Biochemist: The target is the acetyltransferase YpeA: MDDLRIRAAGPADLDAVLAFWKVAAEGVSISDDRDGVAGLVARDPGALLLAESAGGGLAGTVIAGFDGWRCHLYRLAVHPELRRRGVGTALLAAAEERFVRLGGRRADAMVLDRNTAAHPAWRAAGYAPERQWSRWVRPLAP

The starting design is a 66-residue minibinder: MRRYRRSDLLGYNVVVIYRYRGRPTYYFFNARTRAAARRALAAIERLARRRRRAGLRASLRVYLRP

Backbone model:
Amino acid sequence: MDDLRIRAAGPADLDAVLAFWKVAAEGVSISDDRDGVAGLVARDPGALLLAESAGGGLAGTVIAGFDGWRCHLYRLAVHPELRRRGVGTALLAAAEERFVRLGGRRADAMVLDRNTAAHPAWRAAGYAPERQWSRWVRPLAP
Amino acid sequence: MRRYRRSDLLGYNVVVIYRYRGRPTYYFFNARTRAAARRALAAIERLARRRRRAGLRASLRVYLRP
Repeated sequence: MDDLRIRAAGPADLDAVLAFWKVAAEGVSISDDRDGVAGLVARDPGALLLAESAGGGLAGTVIAGFDGWRCHLYRLAVHPELRRRGVGTALLAAAEERFVRLGGRRADAMVLDRNTAAHPAWRAAGYAPERQWSRWVRPLAP
Repeated sequence: MRRYRRSDLLGYNVVVIYRYRGRPTYYFFNARTRAAARRALAAIERLARRRRRAGLRASLRVYLRP
């Protein structure tokens, strides 16, 4: 993989992104429906980043969410046939550049414990688990 | 912008950031071979011409990552 272009998603990209996540991503978020992702793109136009191959197909995604204070990675996903070719590295580089430009100092990601195949890649990218914390959640009414 | 040669790029992950009116596009090259470094250089030169045509509306930055 040599010629990878990464750009922000627009509204026209949403259906392709949602279909891509069904093939390439693990886990389901309550925000993964079309309205939730459309809201993200409208509110923060630079957050959803798309990696495109030379042929124009979607090779990967990452959400580089900056809430004004903290930097959060979501939906780092790489097409199964393009894994281990640097797509994830490129997406993280773009996301981290965005965070630094916005004043961010530390990025985090939620990585499934059972997704053990992903852990070496995250460590190689400079991320480490913080096991002193747990995530406590409450569903909010629709 | 610094002028690059292929030998400057070889062995690096090359990240090129083109901004137009504040919107970035990232180009990523894993320049581990001479052919890949040549393609990265060609892209940098193409984007530099685009930046010059766009004037103050655009910027171009290149980062080399080991």

Where do they meet?

Structural biologist: The binder's second strand pairs with the target's strand around L4 and I6. Alongside lies a helical surface of the target, with small A90, A93 and A94 and charged E96, E97 and R101. Every structure and binding effect here is computed rather than measured.

Biochemist: Take the binder's Y63, on its third strand, with no steady target contact. How does Y63->R affect the bound state?

Structural biologist: It is predicted to be strongly destabilised, with no reliable pose. Contacts don't explain this; the ring may support the binder's own fold.

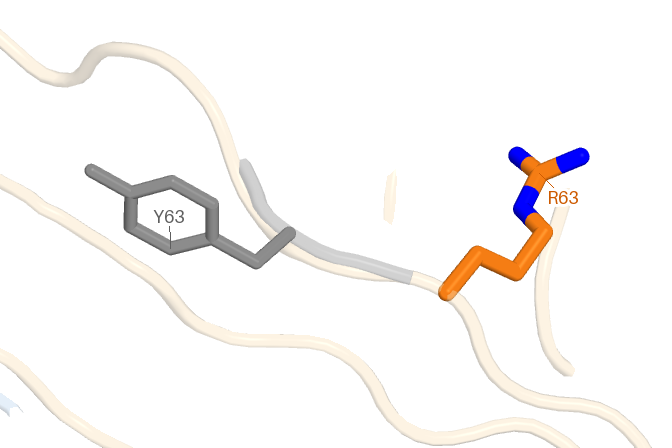
Y63->R, with no target residue near enough to draw; close-ups show old side chains in gray, new ones in orange and target residues in blue. Here and below, any dashes link polar atoms that lie close in one sampled model; some don't hold up in repeat predictions, and the text doesn't count them.

Biochemist: Y26 pairs backbones with the target's I6, lies against I6, A94 and E97, and hydrogen-bonds to E97. Can I order Y26->D without losing binding?

Structural biologist: No, predicted binding drops sharply, and placement becomes uncertain. Aspartate probably fails to cover that surface while bringing negative charge near E97.

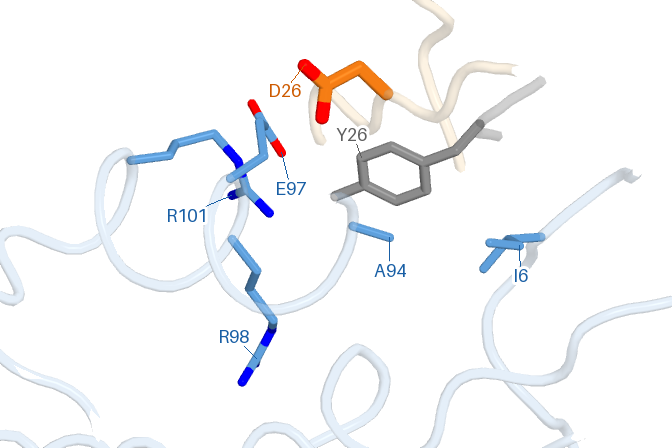
Y26->D with the target's I6, A94 and E97.

Biochemist: F29, on the same strand, rests on the target's D3. Tell me whether F29->L affects binding.

Structural biologist: It seems to: modelled binding is much weaker, without a settled pose. Leucine stays hydrophobic, so the ring's shape may matter.

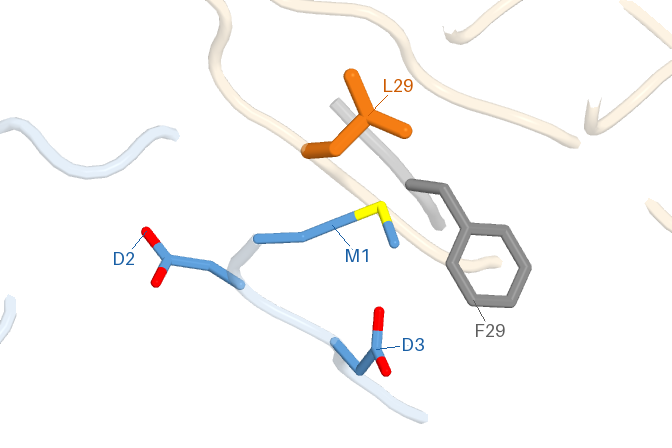
F29->L with the target's M1, D2 and D3.

Biochemist: T25 sits against the target's R5. What is the impact of T25->Q?

Structural biologist: The predicted complex is destabilised, and its arrangement is unclear. Threonine's branched side chain favors strands, which may help hold this edge in shape.

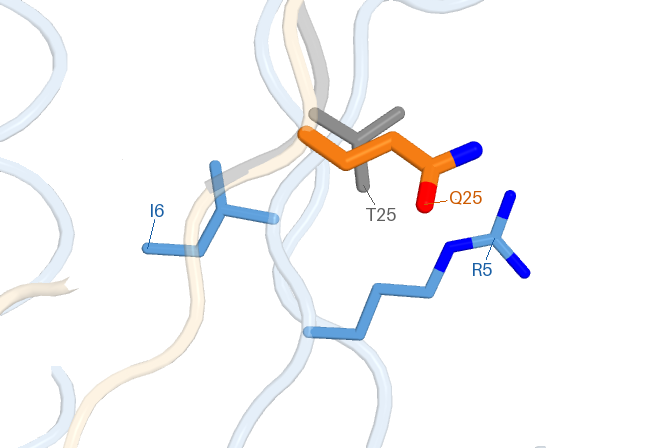
T25->Q with the target's R5 and I6.

Biochemist: R19, on the first strand, salt-bridges the target's E97 but lies against like-charged R101. R39, in the helix, bridges the target's D2 and D3. Could I safely order R19->E + R39->N?

Structural biologist: Yes, predicted binding holds about steady. E19 bridges R101 instead, while N39 has no steady contact. The binder's Y26 loses its hydrogen bond to E97, and its R61 comes near R101. Gains and losses may cancel, and the starting design remains the current lead.

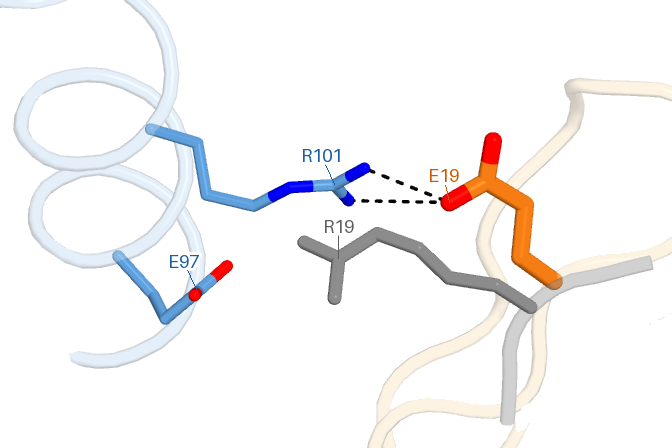
R19->E with the target's E97 and R101.

Biochemist: N30 only grazes the target's M1 and D2, while R65, on the third strand, leans on A93. Does N30->K + R65->F affect binding?

Structural biologist: Apparently: predicted binding weakens greatly, and no convincing complex emerges. I can't separate the two swaps' effects.

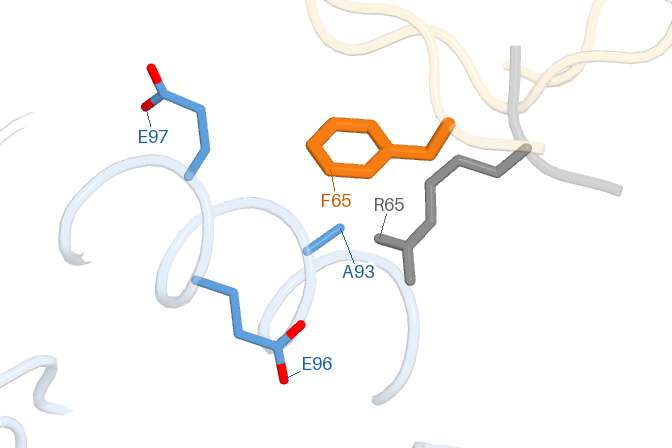
R65->F with the target's A93, E96 and E97.

Biochemist: F28 pairs backbones with the target's L4 and touches M1, T89 and A90; F29 rests on D3. How would you characterise F28->Q + F29->Y?

Structural biologist: The modelled complex is heavily destabilised, with no dependable pose. Both swaps add polarity, which may suit F28's largely nonpolar surroundings poorly, though either could be responsible.

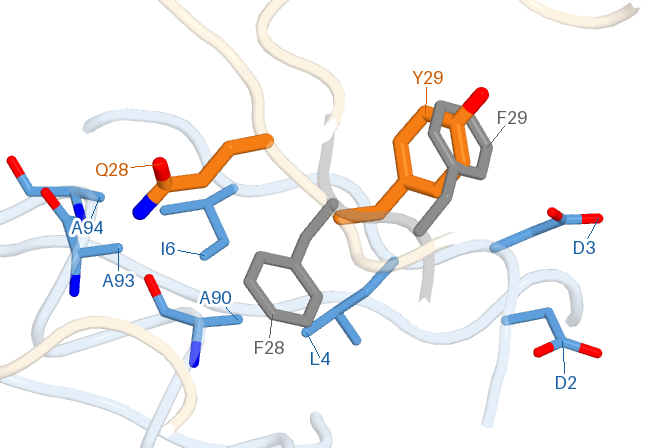
F28->Q + F29->Y with the target's D3, L4, I6 and A90.

Biochemist: Again, R19 bridges the target's E97 and R65 touches A93. Can I order R19->E + R65->A without worry?

Structural biologist: No, expect a large loss of binding, and no clear placement. E19 is tolerated alongside N39, so suspicion falls on shortening R65, but this variant doesn't isolate that.

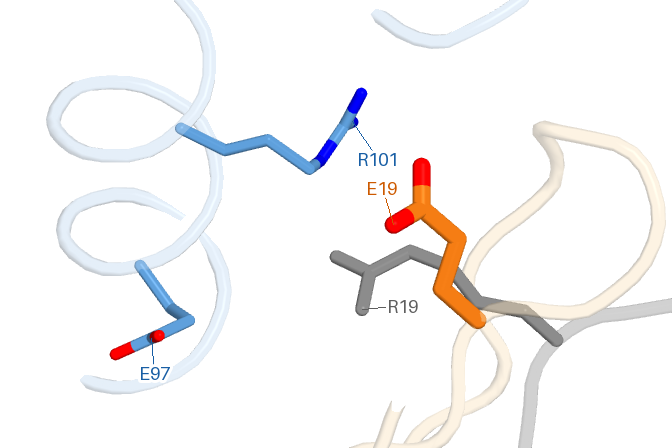
R19->E with the target's E97 and R101.

Biochemist: Does R65->I alone, at that contact with A93, affect binding?

Structural biologist: It seems to: computed binding weakens, and the pose is uncertain. A long, positive side chain may fit better near the target's acidic E96 and E97.

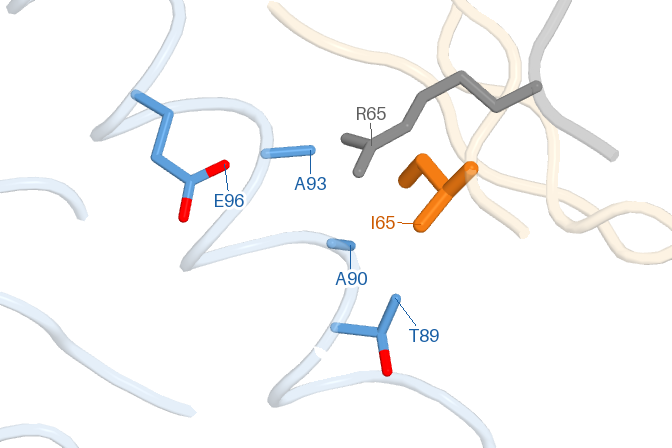
R65->I with the target's A90, A93 and E96.

Biochemist: The binder's helical E45 has no steady target contact. What does E45->D do to the bound state?

Structural biologist: It is greatly destabilised in the prediction, with no trustworthy pose. The interface offers no explanation, though aspartate generally suits helices less well than glutamate.

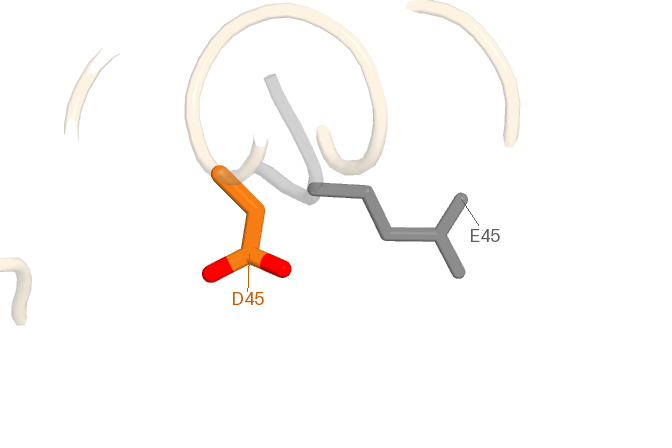
E45->D, with no target residue near enough to draw.

Biochemist: With R19 against the target's E97 and R101, and N30 brushing M1 and D2, is R19->S + N30->G safe to order?

Structural biologist: No, predicted binding falls steeply, leaving placement unresolved. Serine can't form a salt bridge, and glycine may loosen the strand; either could contribute.

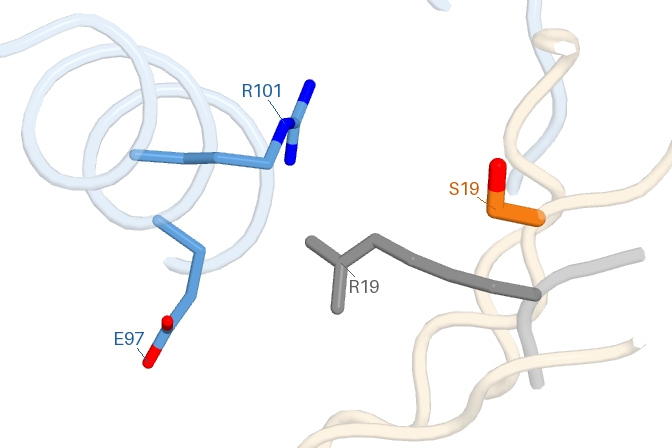
R19->S with the target's E97 and R101.

Biochemist: Y27 lies on the target's R5, and R65 on A93. Tell me whether Y27->F + R65->Q matters.

Structural biologist: It appears to: modelled binding is far weaker, with no firm pose. A hydroxyl and a positive charge disappear together, so I can't apportion the loss.

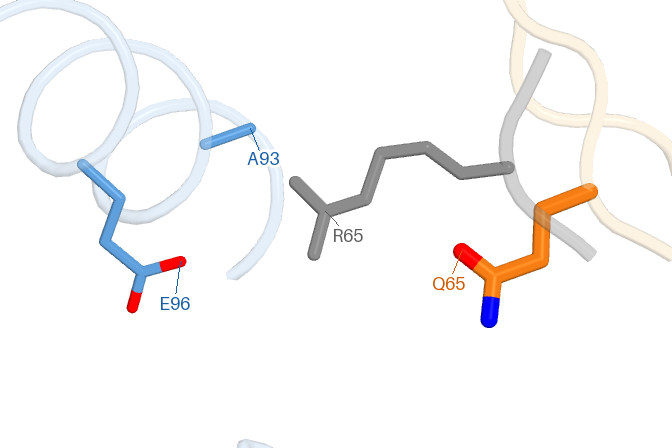
R65->Q with the target's A93 and E96.

Biochemist: Y26 and F28 pair with the target's strand and reach A94 and A90, respectively. What is the impact of Y26->W + F28->I?

Structural biologist: The predicted complex is strongly destabilised and lacks a credible pose. One side chain grows while the other loses its ring, so hydrophobicity without matching shape may be insufficient.

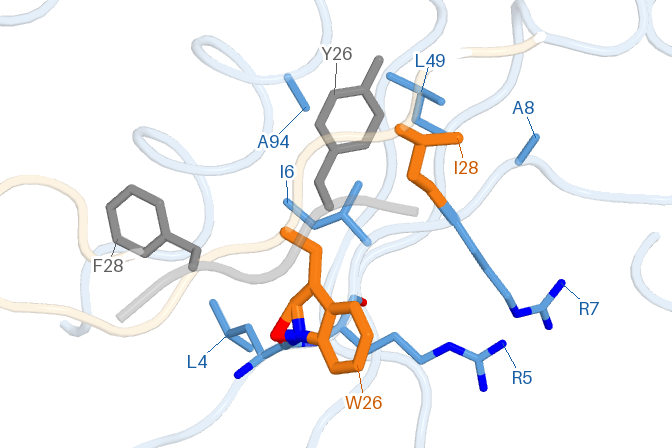
Y26->W + F28->I with the target's L4, I6, L49 and A94.

Biochemist: R23, on the second strand, has no steady target contact. Can I order R23->M without losing binding?

Structural biologist: Yes, predicted binding improves greatly. M23 settles against the target's P45 and G46, where a flexible, nonpolar chain plausibly fits better than a charged one. The binder's Y26 gains a hydrogen bond to A94's backbone, its F28 trades T89 for I6, and its R65 leaves A93. This becomes the current lead.

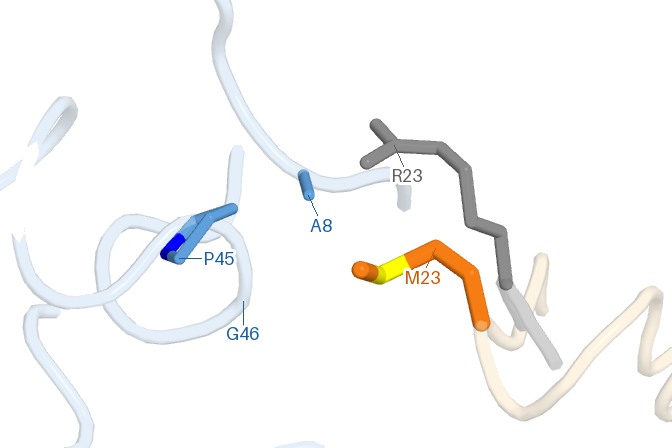
R23->M with the target's A8, P45 and G46.

Biochemist: Y63 still has no steady target contact. Does Y63->R affect binding with M23 present?

Structural biologist: It seems to: predicted binding again weakens severely, with no reliable placement. The repeat is consistent with a structural role for the tyrosine.

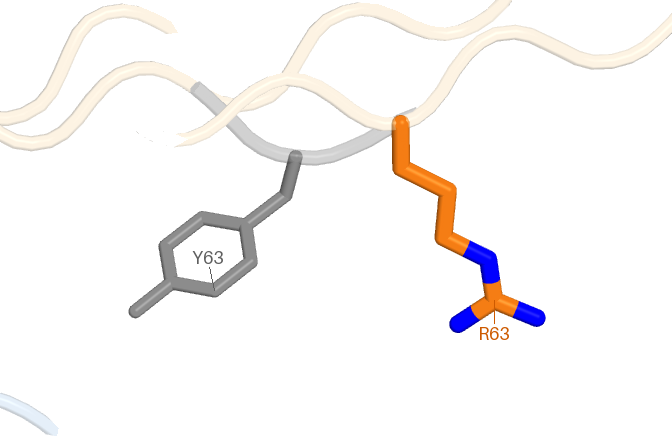
Y63->R, with no target residue near enough to draw.

Biochemist: M23 touches the target's P45 and G46; F28 pairs with L4 and now touches I6 and A90. How would you characterise M23->V + F28->Y?

Structural biologist: The modelled bound state is heavily destabilised, its geometry uncertain. Valine may not reach the loop, or the added hydroxyl may fit poorly.

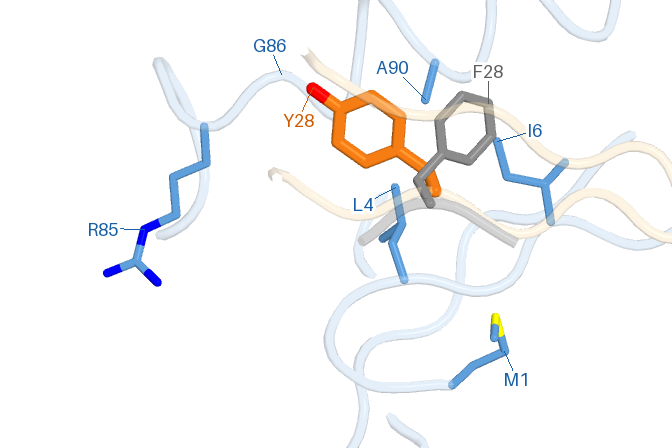
F28->Y with the target's L4, I6 and A90.

Biochemist: G55 sits in a binder loop, without steady target contact. Could I safely order G55->D?

Structural biologist: No, expected binding drops sharply. D55 makes no steady contact either, but the pose shifts. The binder's R19 loses E97 and R101, its Y26 loses the bond to A94 and touches L49, and its Y27 engages D3. Perhaps the loop needs glycine's backbone freedom.

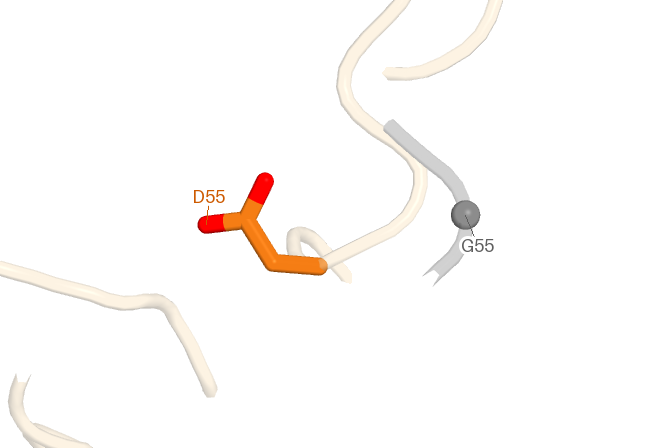
G55->D, with no target residue near enough to draw.

Biochemist: Back to F28, against the target's I6 and A90. Does F28->L alone affect binding?

Structural biologist: Apparently: predicted binding is much weaker, with no settled pose. Phenylalanine's broad, unsubstituted ring probably fills this space best, which fits the other variants here too.

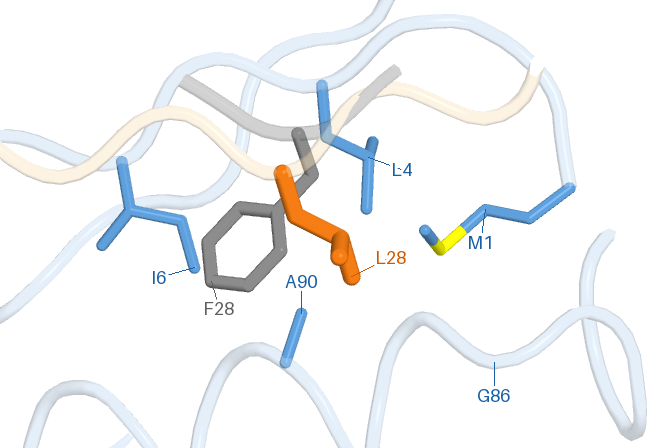
F28->L with the target's L4, I6 and A90.

Biochemist: Neither the binder's R6, in a loop, nor V15, on the first strand, steadily touches the target. What is the impact of R6->L + V15->L?

Structural biologist: The predicted complex is stabilised, and both swaps join the current lead. L15 reaches the target's A93 and E97, while L6 has no steady contact. The binder's R65 regains A93 and bridges E96, though its F28 loses I6. Leucine's extra reach at 15 is a plausible cause, but neither swap is isolated.

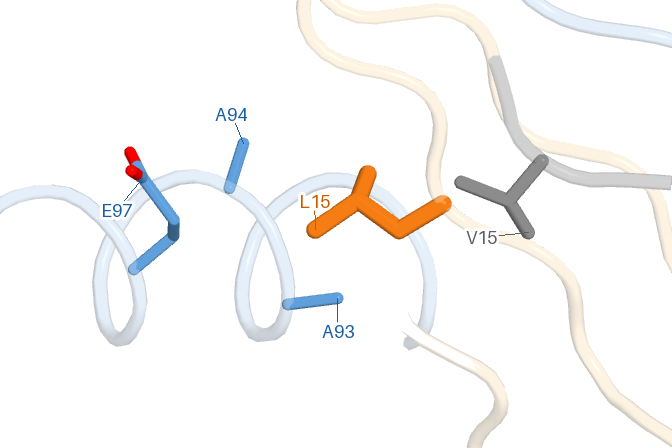
V15->L with the target's A93, A94 and E97.

Biochemist: Which design comes out best overall?

Structural biologist: That one, carrying R23->M + R6->L + V15->L. Its predicted binding is far better than the starting design's, with a confidently modelled interface: MRRYRLSDLLGYNVLVIYRYRGMPTYYFFNARTRAAARRALAAIERLARRRRRAGLRASLRVYLRP

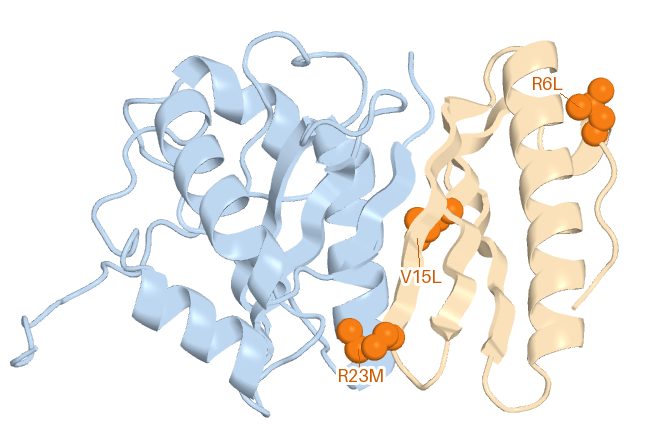
The final complex, with the target pale blue, the binder pale orange and side chains differing from the start as orange spheres.

Biochemist: So what does this target want from a binder?

Structural biologist: The predictions favor a strand paired with the target's L4 and I6, presenting tyrosine at binder position 26 toward A94 and E97, and phenylalanine at 28 toward A90 and A93. They also favor T25 and Y27 against the target's R5, and F29 against D3.

Around that core, they favor methionine at 23 against the target's P45 and, less certainly, leucine at 15 over A93 and E97. The binder's R65 suits the target's E96, and its R19 and R39 bridge E97 and D3, although those two can be replaced together at little predicted cost.

They disfavor trading the central rings for smaller or more polar side chains. They also argue against casually changing the binder's E45, G55 or Y63, which touches E97 in the final model: even positions without steady target contact can matter to predicted binding.